# Mutations at the interface between a nanobody and a cupin protein

A tyrosine on a beta strand, grouped with other aromatic side chains and bordered by loops, marks the modelled binding site on the target, a cupin domain-containing protein from Alphaproteobacteria. The binder is a nanobody (VHH). Every structure and effect on binding reported here comes from computation, not experiment.

Target sequence: MTDWLKSLSYFRDNLGADGKPFFMGMAHGSMTVELYKPVGRDLQMPHAQDELYIVIAGSGTFSKAGELRPFAPGDVIFVEAGLEHRFESFSEDFETWVIFWGPKGGEPA

Starting nanobody: QVQLVESGGGLVQAGGSLRLSCAASGRTFIIGIMGWFRQAQGKEREFVATIDLIGGTTYYTNSVKGRFTISRDDATNTVYLQMNSLKPEDTAIYYCAAGGLGPGTDLFADDEYIYWGQGTQVTVSS

Here is the predicted structure of the unmutated complex.
Amino acid sequence: MTDWLKSLSYFRDNLGADGKPFFMGMAHGSMTVELYKPVGRDLQMPHAQDELYIVIAGSGTFSKAGELRPFAPGDVIFVEAGLEHRFESFSEDFETWVIFWGPKGGEPA
Amino acid sequence: QVQLVESGGGLVQAGGSLRLSCAASGRTFIIGIMGWFRQAQGKEREFVATIDLIGGTTYYTNSVKGRFTISRDDATNTVYLQMNSLKPEDTAIYYCAAGGLGPGTDLFADDEYIYWGQGTQVTVSS
């Protein structure tokens, strides 16, 4: 049976165990839930699935398809599959949920 | 926007060593991981090793752990693969590859790597 409730501390305790700045701690079908805490710079490339960021802590600026916006704790950021995006700047305490879901190339419009 | 150039391949006897180099040029500030894949004749290209260019963490396929060491010289944007205790099954074309690192990244999958070098032949004779 899939564990349907996992605490933030569960994700934090597993973050960095293999040296990665992210940890996938929950999955169902195409959906995954990860904790992401980049250090220094966020140099990610476009992803094949739609994704959602939910900011836990920290503030900074986020770029999506060349457009820059500030973010703060509690903000929800949606990125369509295939779009270039990154956290261009972020405070040292920055930490976010990341949810991926759906088919390769994203959901139909 | 990023060019990768491999060097250091060649012919070596089993048990010997080689060091491969991969020099990155262009917009190198956009890459987060850099590593090596190899393709033996008649086989699919397979992951060998990669390094997180920000955090410094190294990752290896199981068959090379303890024998191969990946490293980086930050000053020259060059990544090295030190290959020791070489075996005939290590014979392959070795490709340097670079890509991003972020949530959802499968470091072992070649489709995560955007930039590729031309490849350098490593031949290990028995």

In the starting model, the binder's CDR3 places P103 against that tyrosine, Y36, and also reaches the target loops around K20 and L43. CDR2 meets both loops, and CDR1 contacts target R41. Each variant is compared with its parent, the best design up to that point.

## F108E

The F108E variant is predicted to bind better than the starting design and becomes the parent. Neither phenylalanine nor glutamate at this CDR3 position makes a steady target contact. Elsewhere, binder T105 gains contact with target F22, and binder T57 loses its packing against target G19. These changes do not clearly explain the gain.

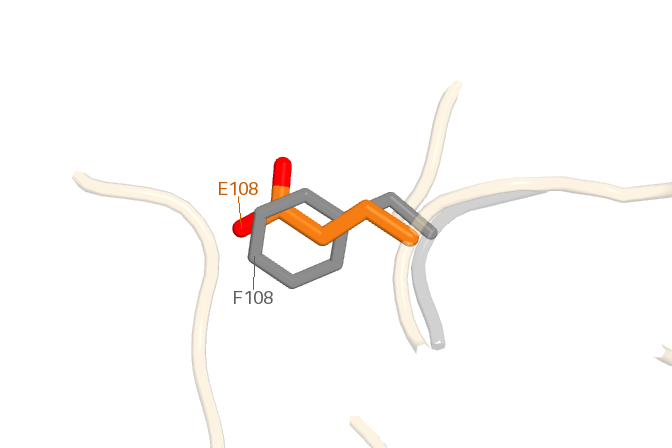
F108E is shown with the old side chain in gray and the new in orange; target residues, blue in close-ups, are too distant to appear here. Dashes in these pictures mark polar contacts in a single prediction; the text counts only contacts that most of the models share.

## P103A and Y115S

With P103A and Y115S, the binder is expected to grip the target far less well. In the parent, P103 nestles against target Y36, Y53, V98 and F100, and its backbone hydrogen-bonds to target H47, while binder Y115 only grazes target M45. The variant cannot be placed reliably on the target. Loss of the proline ring from this hydrophobic cluster is the likelier cause, although the pair does not isolate it.

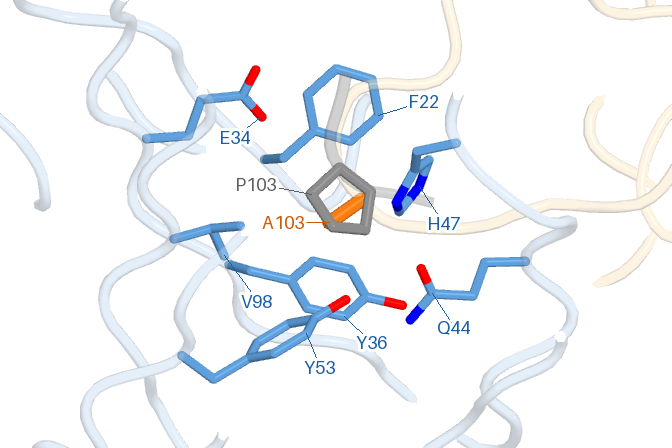
P103A is overlaid on the parent's pose, with target F22, E34, Y36, Q44, H47, Y53 and V98.

## Y59F

The Y59F variant brings no predicted gain or loss and is not retained. In CDR2, Y59 hydrogen-bonds to the backbone of target D18 and G19 and lies against K20. Phenylalanine lacks the hydroxyl for those bonds but rests against target G19 and K20, suggesting that the ring alone is adequate.

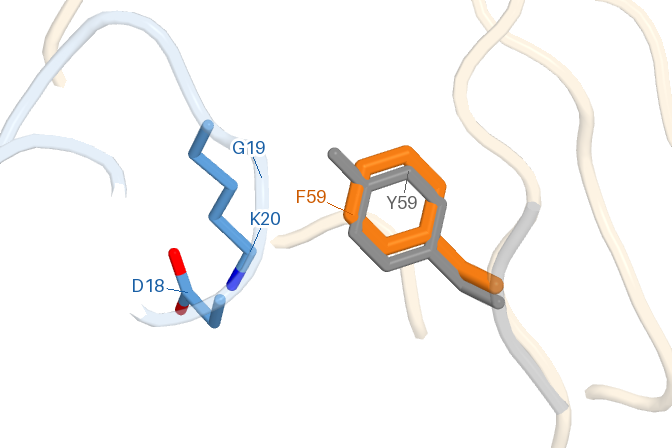
Y59F is shown beside target D18, G19 and K20.

## T57I

Against the parent, T57I is computed to bind worse and is dropped. This CDR2 threonine lightly contacts target D18 and G19, whereas isoleucine brushes only G19. Binder L101 also loses contact with target F22. A small polar side chain may suit this loop edge better than a larger hydrophobic one.

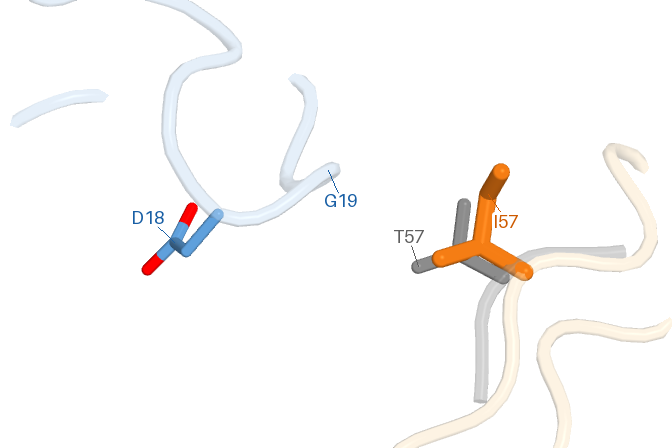
T57I is shown near target D18 and G19.

## F29Y

With F29Y, the modelled grip is about the same, and the parent stands. This CDR1 residue hydrogen-bonds to target R41 before and after the mutation. The bond uses the binder's backbone, which may be why the added hydroxyl matters little.

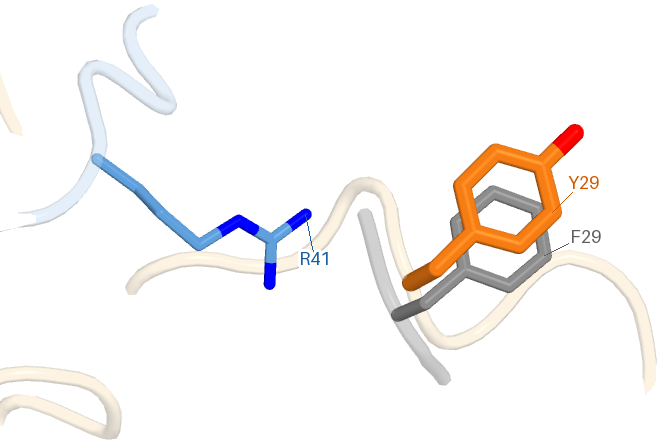
F29Y is shown with target R41.

## Y59F and Y115H

The Y59F and Y115H variant offers no predicted change in binding and is set aside. Binder F59 again gives up the hydrogen bonds to target D18 and G19 while staying against K20. Binder H115 loses the tyrosine's marginal contact with target M45. Neither interaction appears essential.

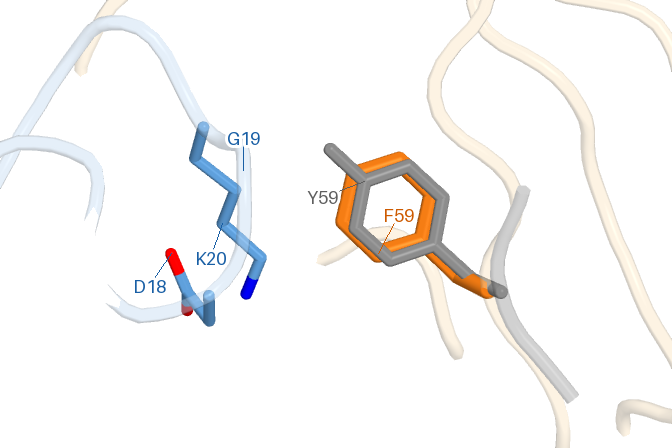
Y59F is shown with target D18, G19 and K20.

## T105M and I114V

Compared with the parent, the T105M and I114V variant is predicted to bind better, and both CDR3 mutations join F108E in the new parent. M105 only skims target F22, where threonine sat closely, and the smaller V114 preserves isoleucine's contact with target M45.

Binder L101 gains a backbone-to-backbone hydrogen bond with target Q44 and loses contact with F22. Binder P103 gains contact with target Q44 and loses it with Y53. CDR3 may therefore sit more favorably along the target's Q44 loop, but neither mutation can be credited alone.

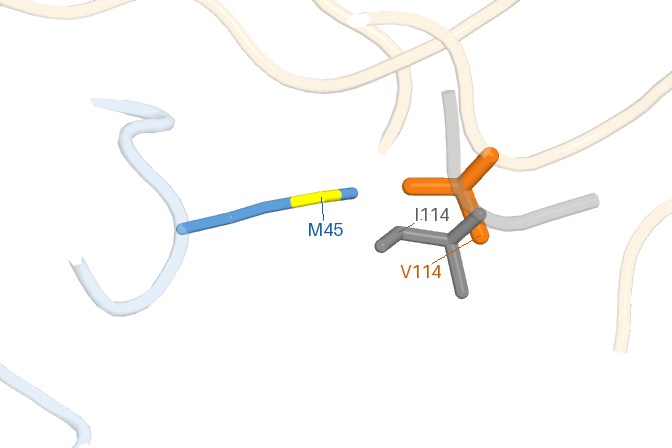
I114V is shown beside target M45.

## F29S

With F29S, the binder is expected to hold the target about as well, so the parent is unchanged. Serine keeps the backbone hydrogen bond to target R41, suggesting that the ring is dispensable. Binder I54, Y59 and P103 lose interactions with target R41, G19 and Q44, respectively, at no evident net cost.

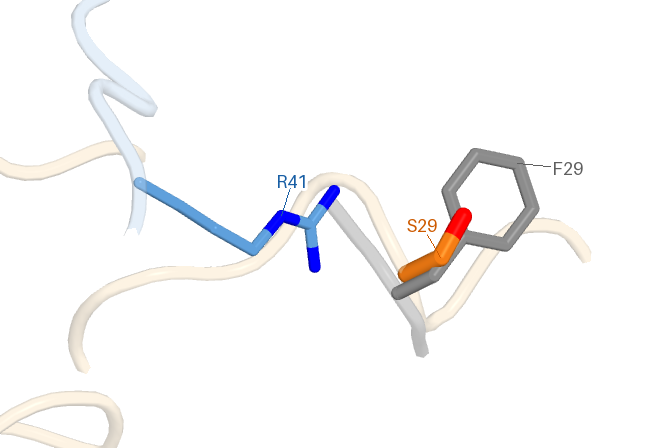
F29S is shown with target R41.

## F29Y and I54R

The F29Y and I54R variant is dropped, with weaker predicted binding. Binder Y29 retains the backbone bond to target R41. In CDR2, I54 lies against target R41 and L43; arginine keeps the L43 contact but trades the R41 packing for hydrogen bonds to the backbone of target V39 and R41.

Binder I30 gains contact with target M45, binder D111 forms a salt bridge with target K104, and binder Y59 switches its hydrogen bonding from target G19 and K20 to D18. Since F29Y alone is neutral in an earlier parent, I54R is the likelier liability, perhaps because it puts positive charge beside target R41.

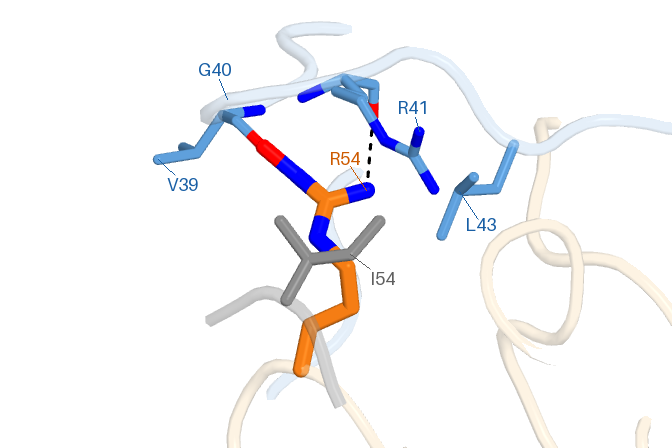
I54R is shown with target V39, G40, R41 and L43.

## F29S and E112D

Set against the parent, the F29S and E112D variant has equivalent computed binding and is not kept. Binder S29 loses the backbone bond and only brushes target R41 and L43. Neither acidic residue at CDR3 position 112 steadily contacts the target. Binder I30 gains contact with target M45, possibly offsetting the packing that binder I54 and P103 lose with target R41 and Q44.

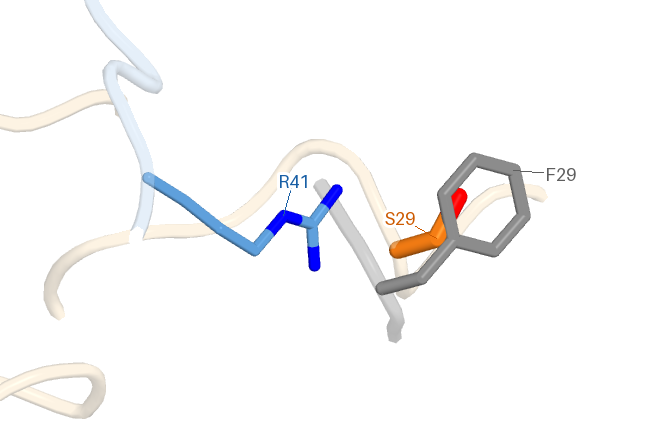
F29S is shown near target R41.

## L107R and V114W

With L107R and V114W, the predicted grip is far weaker. In the parent's CDR3, L107 rests against target K20 and F22, and V114 against target M45. The variant yields no dependable model of the complex. Arginine may be repelled by the lysine, and tryptophan may be too bulky beside the methionine, but their effects cannot be separated.

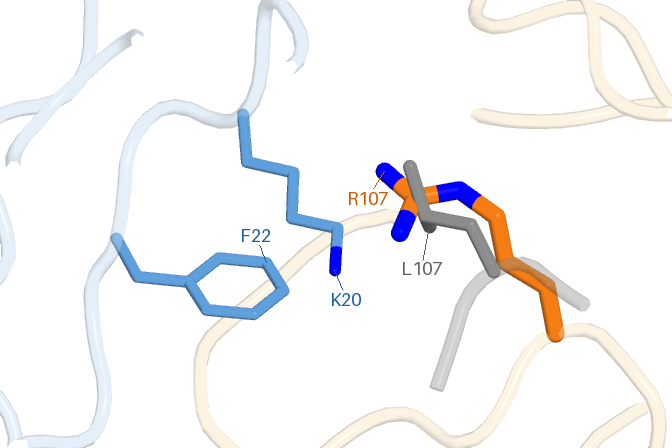
L107R is shown with target K20 and F22.

## P103T

The P103T variant is rejected, as its predicted binding is far worse. The parent's proline fits against target Y36, Q44, V98 and F100 and makes a backbone hydrogen bond to H47. With threonine, no reliable binding arrangement emerges. Together with the earlier alanine-containing variant, this suggests that the site favors proline's nonpolar ring, its restraint of the CDR3 backbone, or both.

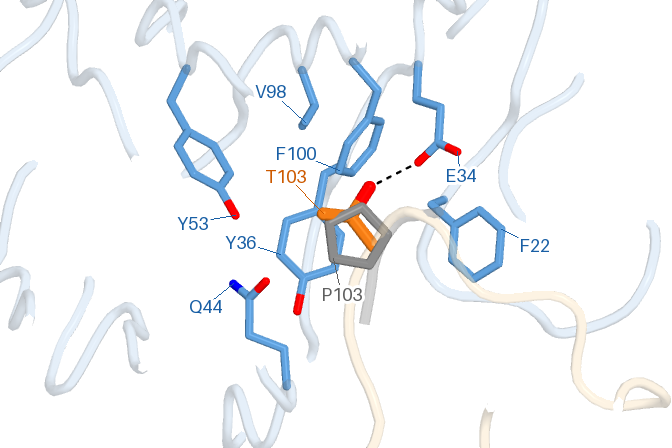
P103T is shown among target F22, E34, Y36, Q44, Y53, V98 and F100.

## F29S and I54S

Relative to the parent, the F29S and I54S variant is computed to bind worse and is discarded. Binder S29 exchanges the backbone bond to target R41 for glancing contact with R41 and L43. Binder S54 has no steady contact where isoleucine leaned on those same residues. Because F29S alone is neutral, the loss probably reflects the missing hydrophobic side chain at position 54.

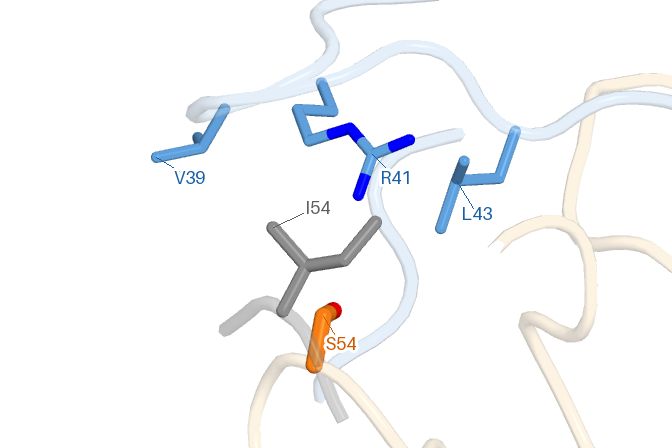
I54S is shown with target V39, R41 and L43.

## G102F

With G102F, the binder is expected to hold the target far more weakly. This CDR3 glycine lies just within reach of target F22, Y36 and Q44, and the phenylalanine variant cannot be positioned with confidence. There may be no room for a ring, or the loop may need a backbone shape that glycine adopts most easily.

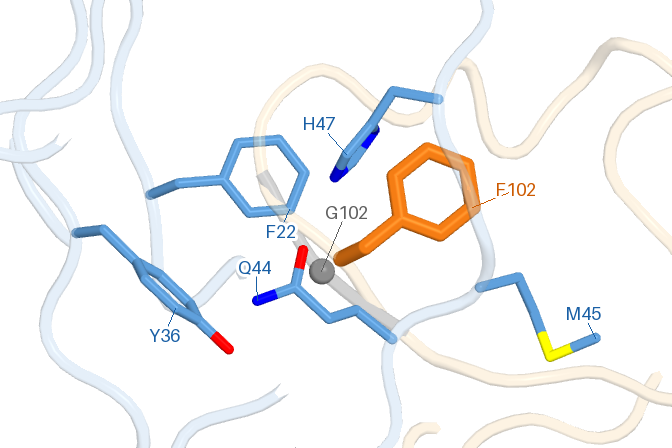
G102F is shown among target F22, Y36, Q44, M45 and H47.

## L101A

The L101A variant is dropped for a large loss in predicted binding. Alanine preserves this CDR3 position's backbone hydrogen bonds with target L43 and Q44 but loses leucine's contact with P21. The binder shifts: its I54 leaves target R41, and its Y59 loses the bonds to target G19 and K20. The leucine side chain thus seems to help seat the whole nanobody.

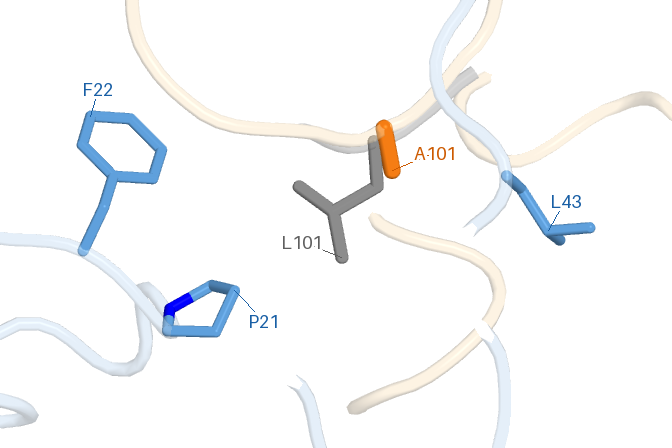
L101A is shown with target P21, F22 and L43.

## F29S and I30R

In comparison with the parent, the F29S and I30R variant has equivalent predicted binding and is not adopted. Binder S29 keeps the backbone bond to target R41. Its CDR1 neighbor I30 grazes target L43 and M45, whereas R30 lies against target R86, where repulsion between like charges may cancel the added contact. Binder Y59 moves a hydrogen bond from target G19 to D18, binder P103 gains packing with target H47, and binder I54 loses it with target R41.

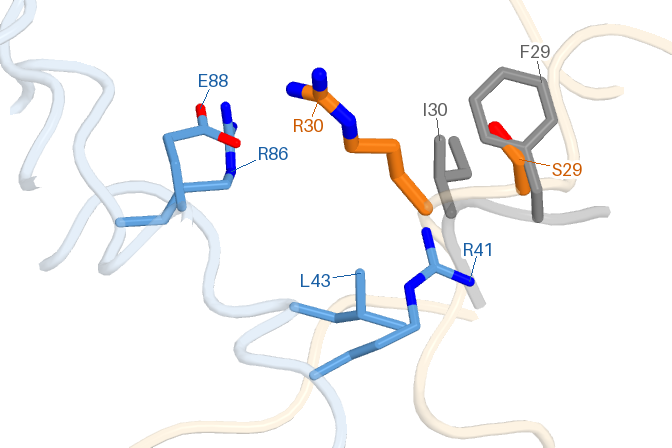
I30R and F29S are shown with target R41, L43, R86 and E88.

## L107P

With L107P, the modelled grip is far worse, and the parent stands. Binder L107 covers target K20 and F22, while the proline variant has no trustworthy placement. Proline may distort CDR3, but the similar result for the arginine-containing variant suggests that losing leucine's packing could also matter.

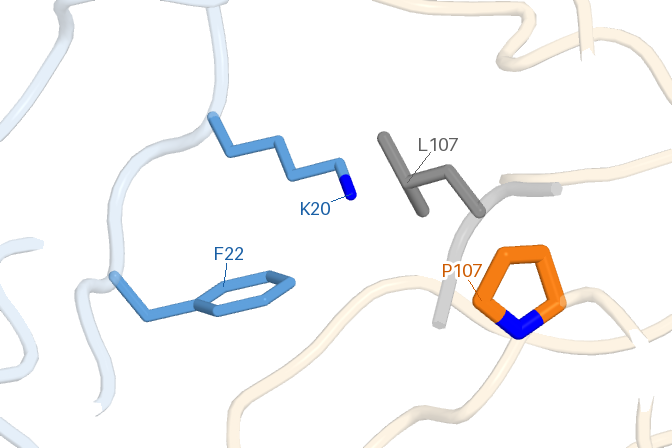
L107P is shown beside target K20 and F22.

## The final design: F108E, T105M and I114V

The best design overall carries F108E, T105M and I114V. It is predicted to bind far better than the starting nanobody, with moderate confidence in the modelled interface.

Final sequence: QVQLVESGGGLVQAGGSLRLSCAASGRTFIIGIMGWFRQAQGKEREFVATIDLIGGTTYYTNSVKGRFTISRDDATNTVYLQMNSLKPEDTAIYYCAAGGLGPGMDLEADDEYVYWGQGTQVTVSS

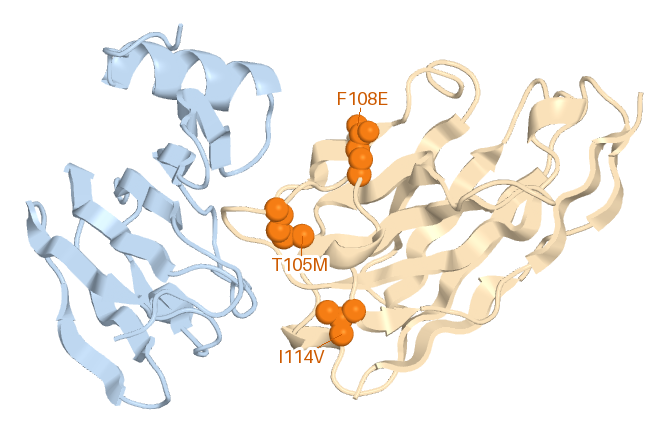
The final complex is shown with the target in pale blue, the binder in pale orange and the side chains that differ from the start as orange spheres.

The predictions favor a CDR3 that keeps leucine at 101 against target P21, glycine at 102, proline at 103 in the aromatic cluster, and leucine at 107 against target K20 and F22. Its backbone supplies hydrogen bonds to target E34, L43, Q44 and H47. Around this core, they favor glutamate at binder position 108, and methionine at 105 paired with valine at 114.

In CDR2, the preferred residues are hydrophobic isoleucine at 54, small polar threonine at 57, and either tyrosine or phenylalanine at 59. CDR1 position 29 tolerates both aromatic and small side chains. The changes predicted to be most harmful replace binder residues 101 to 103 or 107. Variants with arginine or serine at 54 also fare worse, even when new hydrogen bonds form.